How can a binder grip a surface where charged side chains sit among small hydrophobic patches and stretches of exposed backbone? Covering the hydrophobic parts is generally favorable, but every polar group buried along with them loses water and needs a new partner. A nanobody faces this problem at a site built from loops, strands and helices on the HTH hxlR-type domain-containing protein from Branchiibius.

Target sequence: MLIDDAEHGDLAALAELARVLTFRNLRLLELLRQAEAPALPRDLGLTAGDLNAAEKLRILARVGLVRPVPTKPLRYVIEPGVLPRLGKLVARLGAKQAVAVGSVAGASGPTK

Starting nanobody: QVQLVESGGGLAKPGGSLRLSCVATGTTGRVRYMGWYRQAPGKDRELVAEIFRNGIINYADSVKGRFTISRDDAKNAVYLQMSDLKSEDTAVYYCNIYISYDVDGLNQYSFYWGQGTRVTVSS

All structures here are generated by a model, and all binding effects are predicted from them, not measured. Residues are numbered sequentially along each chain, without an antibody numbering scheme.

The nanobody starts out touching the target with its framework and all three binding loops, CDR1, CDR2 and CDR3. Each round edits the working design, meaning the best one so far, and is compared with it.

## Round 1: position 109

What happens when the binder's CDR3 takes the edit tyrosine 109 to tryptophan?

The variant ranks far lower and is dropped. Tyr109 lies against target Arg33, Glu36 and Leu83 and hydrogen-bonds to Glu36. With tryptophan, the model cannot place the binder reliably, so there are no new contacts to interpret. The larger ring, which lacks a hydroxyl, may fit this partly polar spot poorly.

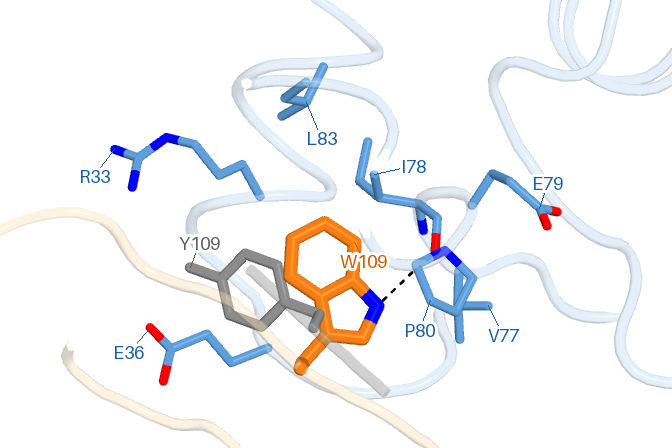
Tyrosine 109 to tryptophan, with the old side chain gray, the new one orange, and target residues, including Arg33, Glu36 and Leu83, blue. Here and below, any dashes link polar atoms that lie close in one sampled model; only those that persist from model to model count as bonds in the text.

## Round 2: position 98

How does the design respond to tyrosine 98 to leucine, also in CDR3?

It comes out far behind in the prediction, so tyrosine stays. Tyr98 covers target Glu36, Ala37 and Val77, whereas the leucine variant yields no trustworthy arrangement of the complex. A shorter, branched side chain plausibly cannot span the same surface.

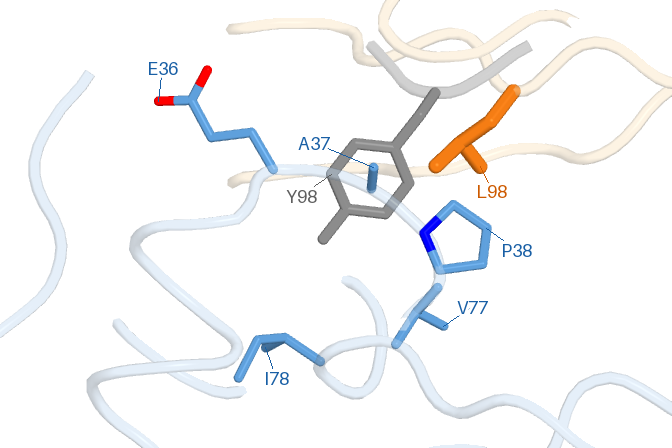
Tyrosine 98 to leucine, beside target Glu36, Ala37 and Val77.

## Round 3: position 107

What is the effect of asparagine 107 to lysine in CDR3?

This edit is predicted to stabilize the complex and enters the working design. Asn107 only grazes target Glu36 and Leu83, while the longer, positively charged lysine forms a salt bridge with Glu36, the likely source of the gain. Elsewhere, binder Val103 now meets target Pro84, and binder Tyr109 gains a hydrogen bond to target Arg33.

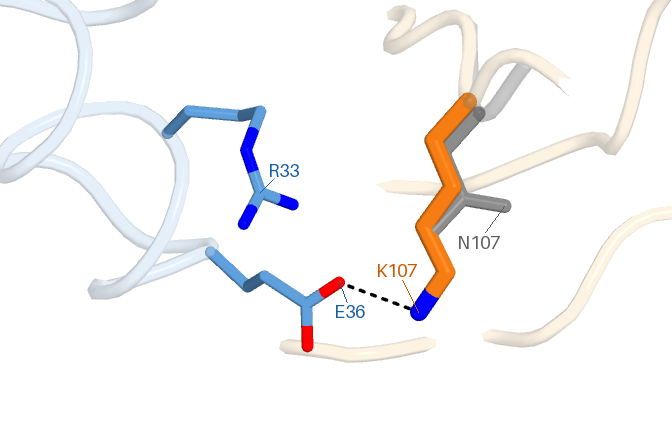
Asparagine 107 to lysine, with target Arg33 and Glu36.

## Round 4: position 28

Where does threonine 28 to aspartate, in CDR1, leave the design?

The ranking is about the same, and the working design keeps threonine. Neither side chain has a lasting contact with the target, so the added charge probably sits too far away to matter.

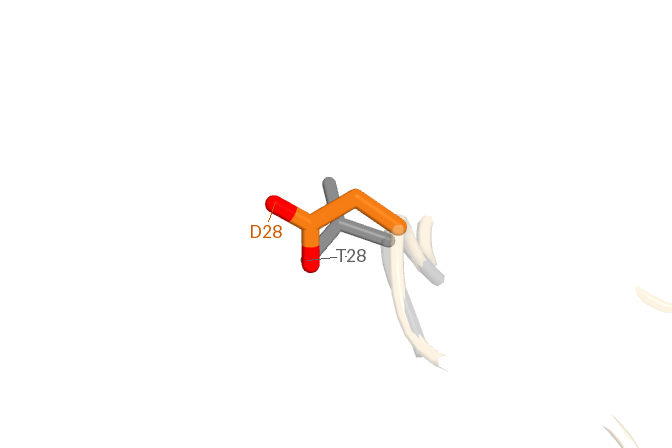
Threonine 28 to aspartate, with no target residue near enough to draw.

## Round 5: positions 52, 98 and 100

What comes of combining phenylalanine 52 to leucine in CDR2 with tyrosine 98 to phenylalanine and serine 100 to aspartate in CDR3?

The combination ranks far lower and is discarded. Binder residue 52 moves from target Ala37 to Glu36. Phe98 touches target Ala37, Pro38 and Val77 but cannot make the hydrogen bond that Tyr98 by now offers the backbone of target Ile78. Binder residue 100 has no stable partner before or after.

The whole binder also shifts, separating its Arg32 from target Glu36 and breaking the backbone hydrogen bond between its Leu47 and target Lys72. No single edit can be assigned the blame.

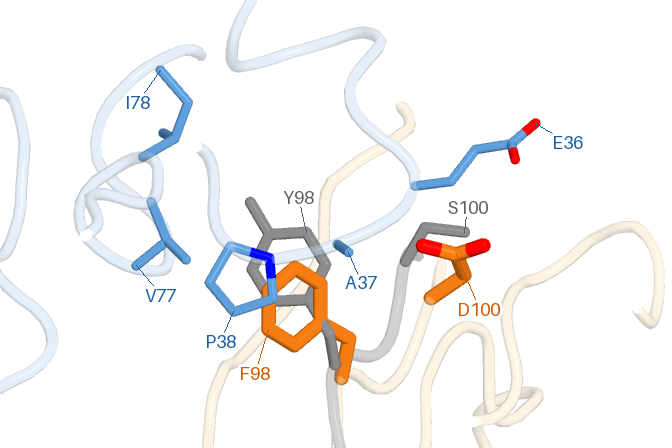
Tyrosine 98 to phenylalanine and serine 100 to aspartate, with target Ala37, Pro38, Val77 and Ile78.

## Round 6: position 109

How does the binder fare with tyrosine 109 to phenylalanine, which removes only a hydroxyl?

The edit is predicted to destabilize the complex greatly and is not kept. In the working design, Tyr109 hydrogen-bonds to target Arg33 and Glu36, rests against these and Ile78 and Leu83, and shares a backbone hydrogen bond with target Gly81. Phenylalanine retains only contact with Arg33. Binder Val103 and Gln108 also lose target Pro84 and Gly81, respectively, suggesting that the hydroxyl helps anchor the surrounding loop.

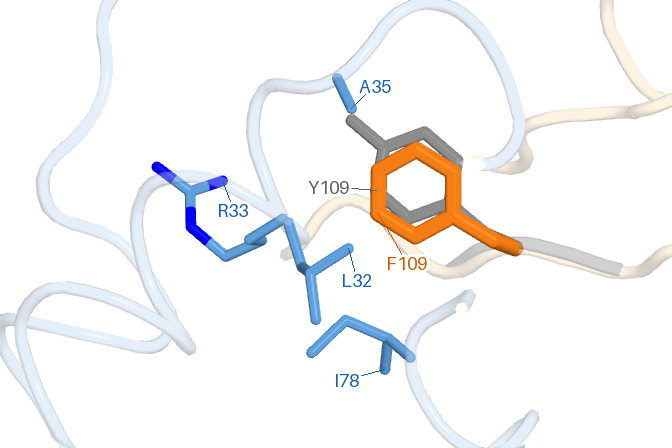
Tyrosine 109 to phenylalanine, with the old binder overlaid on the new pose near target Leu32, Arg33, Ala35 and Ile78.

## Round 7: position 108

What does glutamine 108 to leucine do in CDR3?

Leucine comes out behind in the prediction, and glutamine remains. Gln108 touches target Gly81 and Pro84, but leucine keeps only Pro84. Binder Val103 leaves that proline, and binder Tyr109 loses both target Ile78 and its backbone bond to Gly81. A branched hydrocarbon may be a poor neighbor for the target loop's polar backbone.

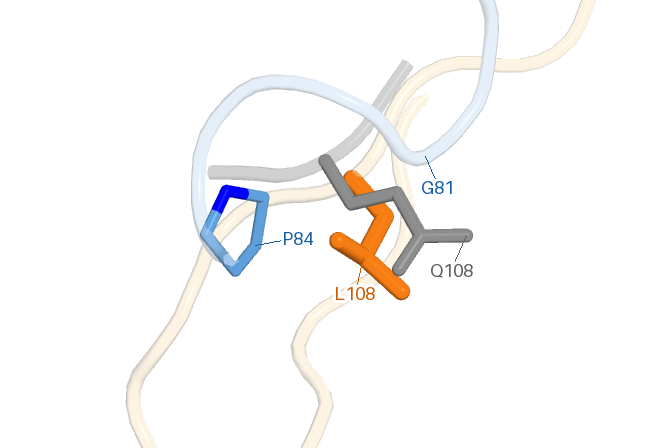
Glutamine 108 to leucine, next to target Gly81 and Pro84.

## Round 8: position 109

How does tyrosine 109 to leucine compare with the working design?

It ranks far lower and is set aside. No dependable binding geometry emerges, so the explanation rests on chemistry alone. Leucine has neither the reach nor the polar tip with which binder Tyr109 bonds to target Arg33 and Glu36, and hydrophobicity alone seems insufficient here.

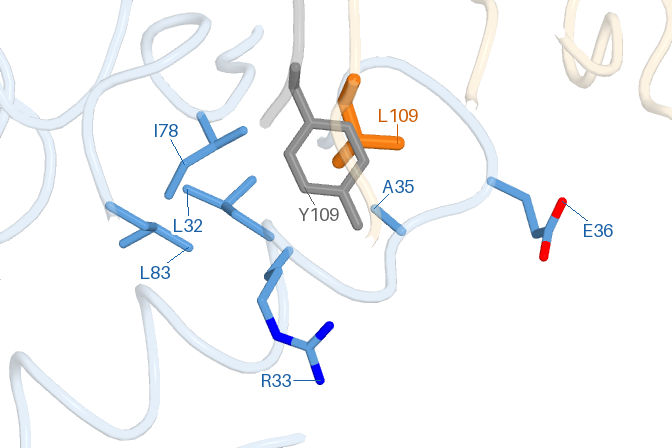
Tyrosine 109 to leucine, among target Arg33, Glu36, Ile78 and Leu83.

## Round 9: positions 106, 108 and 110

What follows when CDR3 takes leucine 106 to valine, glutamine 108 to aspartate and serine 110 to aspartate together?

The trio comes out ahead in the prediction, and all three are carried forward. Leu106 merely skims target Pro84, whereas valine settles against Leu83 and Pro84. Asp108 keeps glutamine's contacts and adds a hydrogen bond to the backbone of target Gly81, although binder Tyr109 loses its own bond there. Binder residue 110 still only brushes target Pro80. The new contacts at 106 and 108 are plausible contributors, but their effects cannot be separated.

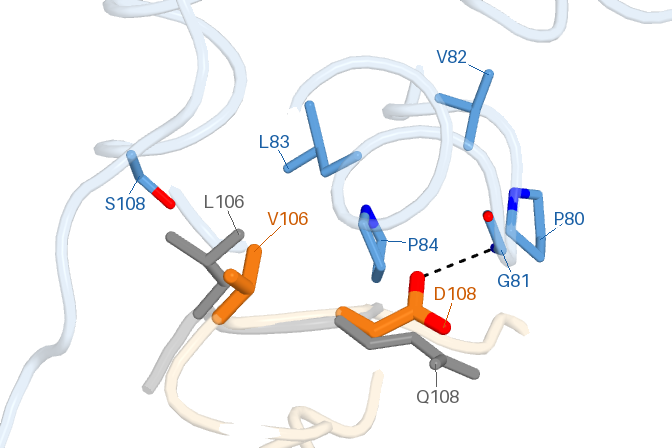
Glutamine 108 to aspartate and leucine 106 to valine, with target Gly81, Leu83 and Pro84.

## Round 10: position 105

What is the result of glycine 105 to threonine in CDR3?

The design ranks lower, so glycine is retained. Neither residue consistently touches the target, and the contacts do not explain the loss. Possibly the loop needs a backbone shape that glycine adopts more easily.

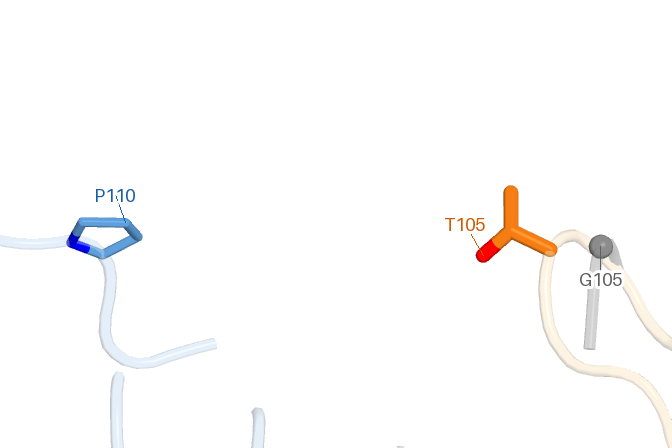
Glycine 105 to threonine, shown with target Pro110.

## Round 11: position 32

How does arginine 32 to leucine, in CDR1, affect the complex?

Its predicted stability is essentially unchanged, and arginine stays. Leucine still lies against target Glu36 but gives up the salt bridge, while binder Tyr109 loses a hydrogen bond to the backbone of target Arg33. The bridge may be dispensable because binder Arg53 and Lys107 also offer Glu36 positive partners.

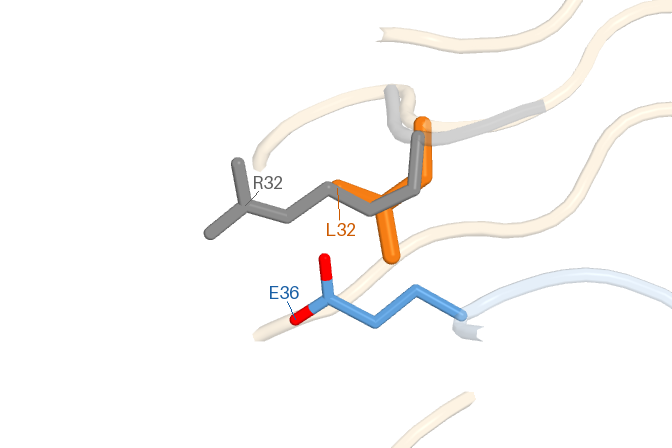
Arginine 32 to leucine, beside target Glu36.

## Round 12: positions 33, 50 and 103

What happens with tyrosine 33 to serine in CDR1, glutamate 50 to aspartate in CDR2 and valine 103 to alanine in CDR3?

Together they are predicted to destabilize the complex severely, and none is kept. Ser33 trades tyrosine's cover of target Ala37 and Pro38 for a hydrogen bond to the Glu36 backbone. Asp50 loses the salt bridge to target Arg75, and Ala103 scarcely reaches target Pro84.

Binder Arg32 gains bonds to the backbone of target Gln34 and Ala35, and binder Phe52 meets target Glu36. However, framework contacts with target Thr71 and Lys72 are lost, as is the bond from binder Tyr109 to Glu36. Shortening all three side chains appears to loosen the fit, though each one's share is unknown.

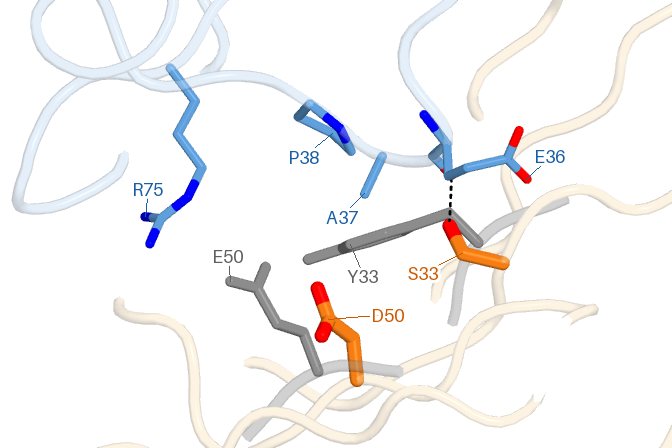
Tyrosine 33 to serine and glutamate 50 to aspartate, with target Glu36, Ala37, Pro38 and Arg75.

## Round 13: position 108

Where does aspartate 108 to glutamate, the same charge on a longer side chain, place the binder?

It ranks lower, leaving aspartate in place. Both residues touch target Gly81 and Pro84 and bond to the Gly81 backbone, so their own contacts do not explain the difference. Binder Tyr109 loses its hydrogen bond to the backbone of target Arg33, hinting that the extra length nudges the loop.

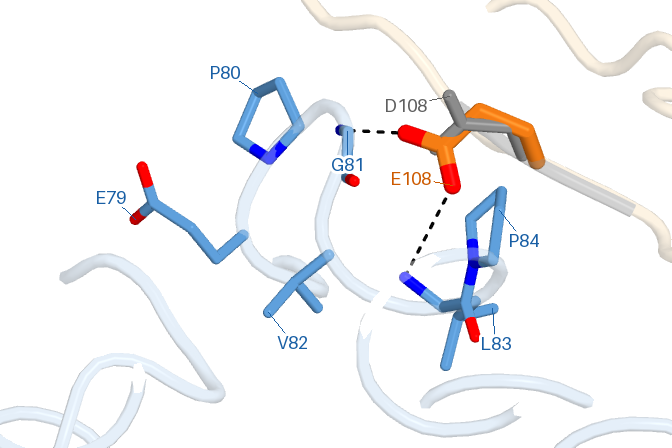
Aspartate 108 to glutamate, along target Glu79 through Pro84.

## Round 14: position 111

What does the prediction make of phenylalanine 111 to leucine in CDR3?

The variant ranks higher and becomes the working design. Leucine keeps target Pro38 and Val69 but gives up Val77. Binder Tyr37 gains a hydrogen bond to target Arg75, and binder Tyr98 reaches target Pro38. In exchange, binder Asp108 sits less closely against target Gly81, and binder Tyr109 loses its bond to the backbone of target Arg33. The smaller side chain may let its neighbors settle better overall.

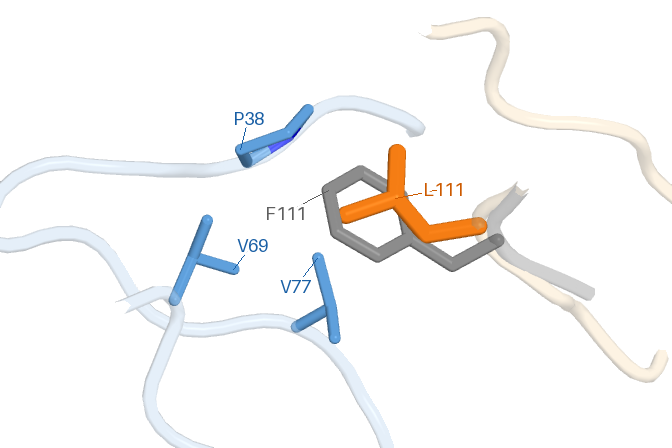
Phenylalanine 111 to leucine, with target Pro38, Val69 and Val77.

## Round 15: position 108

How does the binder respond to aspartate 108 to phenylalanine?

It comes out behind in the prediction, and the edit is dropped. Asp108 bonds to the backbone of target Gly81 and touches Pro84, while phenylalanine finds no lasting partner. Binder Tyr98, Val103 and Asp104 also lose their links to target Ile78, Pro84 and Lys88, respectively. Replacing a compact polar anchor with a bulky ring probably disturbs much of CDR3.

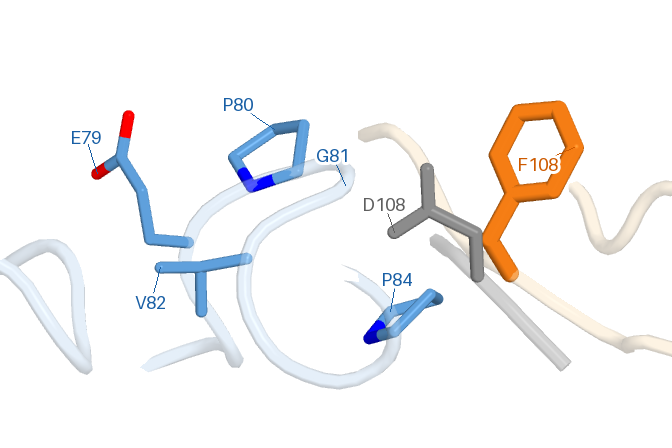
Aspartate 108 to phenylalanine, near target Pro80, Gly81 and Pro84.

## Round 16: position 110

What is the effect of aspartate 110 to asparagine in CDR3?

The two designs come out about level, and aspartate is retained. Either residue rests against target Pro80, and binder Tyr109 picks up contact with target Ile78 without evident benefit. The negative charge at position 110 therefore seems unimportant.

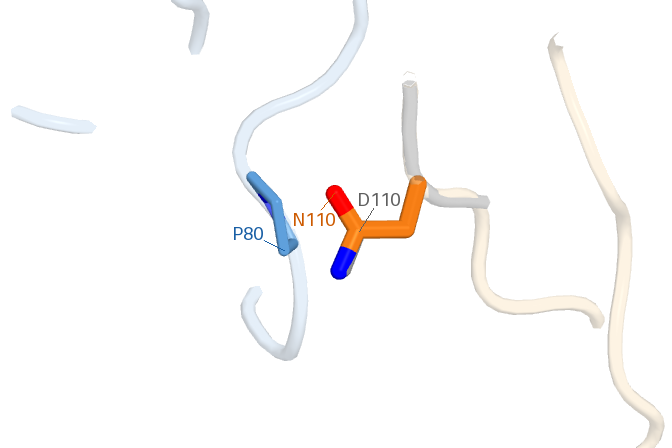
Aspartate 110 to asparagine, beside target Pro80.

## Round 17: position 98

How does the binder fare with tyrosine 98 to phenylalanine on its own?

The edit is predicted to destabilize the complex and is not adopted. The ring still covers target Glu36, Ala37 and Val77, but loses Pro38 and the hydrogen bond to the Ile78 backbone. Binder Tyr109 also parts from target Arg33. Since only the hydroxyl is removed, it appears to contribute something the ring cannot supply.

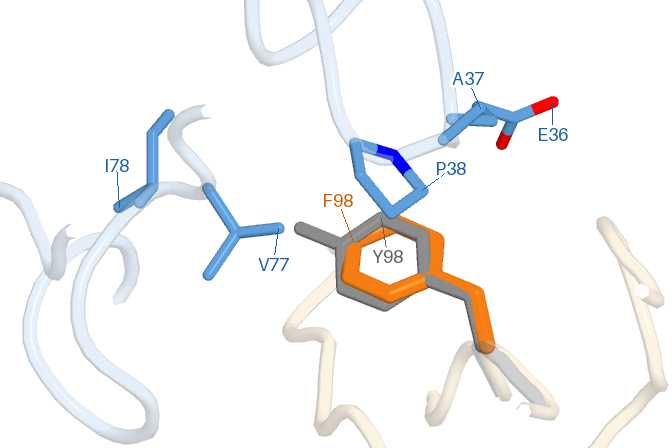
Tyrosine 98 to phenylalanine, with target Glu36, Ala37, Pro38, Val77 and Ile78.

## Round 18: position 33

What comes of tyrosine 33 to methionine in CDR1?

Methionine ranks far lower, so tyrosine remains. Both touch target Ala37 and Pro38, and the visible losses lie elsewhere. Binder Tyr37, Tyr98 and Asp104 lose their polar links to target Arg75, Ile78 and Lys88, respectively, although binder Tyr109 regains a bond to the backbone of target Arg33. The rigid ring may hold the binder at an angle that flexible methionine cannot maintain.

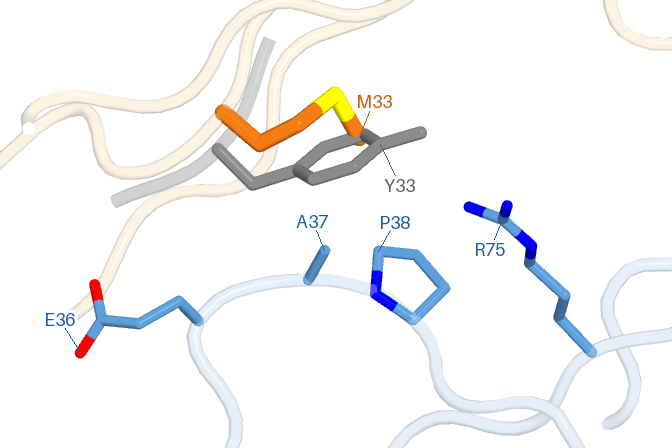
Tyrosine 33 to methionine, with target Glu36, Ala37, Pro38 and Arg75.

## Round 19: position 109

Where does tyrosine 109 to arginine leave the binder?

It comes out behind in the prediction, and the working design stands. Arginine forms a salt bridge with target Glu36, bonds to the backbone of Gln34 and Ala35 and touches Ile78, but abandons tyrosine's contacts with Arg33 and Leu83. Binder Asp108 gains target Pro80, while binder Tyr98, Val103 and Asp104 lose target Ile78, Pro84 and Lys88. The new polar contacts seem to come at the expense of the loop's wider fit.

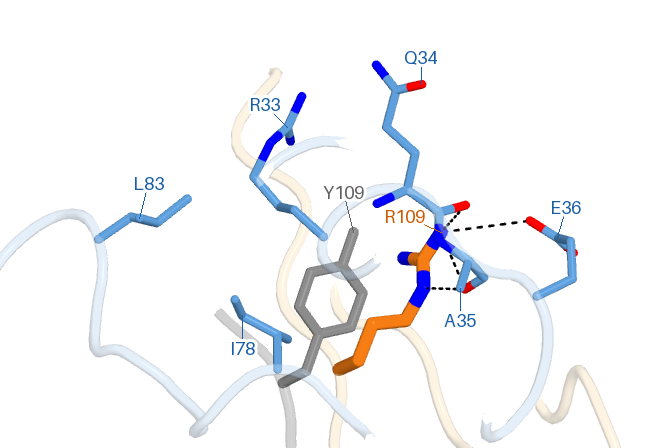
Tyrosine 109 to arginine, among target Arg33 through Glu36, Ile78 and Leu83.

## The resulting design

The best design overall is the one from round 14, which ranks far higher than the start and has a confidently predicted interface. It carries leucine 106 to valine, asparagine 107 to lysine, glutamine 108 to aspartate, serine 110 to aspartate and phenylalanine 111 to leucine, all in CDR3.

Final sequence: QVQLVESGGGLAKPGGSLRLSCVATGTTGRVRYMGWYRQAPGKDRELVAEIFRNGIINYADSVKGRFTISRDDAKNAVYLQMSDLKSEDTAVYYCNIYISYDVDGVKDYDLYWGQGTRVTVSS

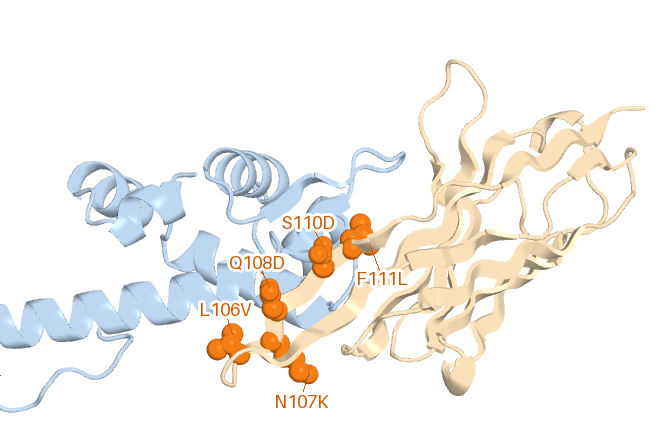
The whole final complex, with the target pale blue, the binder pale orange and side chains that differ from the start as orange spheres.

## What this target wants

The predictions favor three binder tyrosines over every replacement tried. Tyr109 bonds to target Arg33 and Glu36 while touching Leu83, Tyr98 covers target Ala37 and Val77 while bonding to the Ile78 backbone, and Tyr33 lies over target Ala37 and Pro38.

Around them, the predictions favor lysine at binder position 107 to pair with target Glu36, a short aspartate at 108 for the backbone of target Gly81, and leucine over phenylalanine at 111 against target Pro38 and Val69. Glycine is preferred to threonine at binder position 105. Binder Val103 and Val106 cover target Pro84, and binder Glu50 and Asp104 pair with target Arg75 and Lys88, though none of these is tested alone. The charge edits at binder positions 28, 32 and 110 make little difference on their own.

The predictions argue against removing the hydroxyl at 98 or 109, giving up the ring at 33, or putting a longer or hydrophobic side chain at 108. Such edits often cost contacts elsewhere, so each side chain is best judged by how the whole modelled interface settles around it.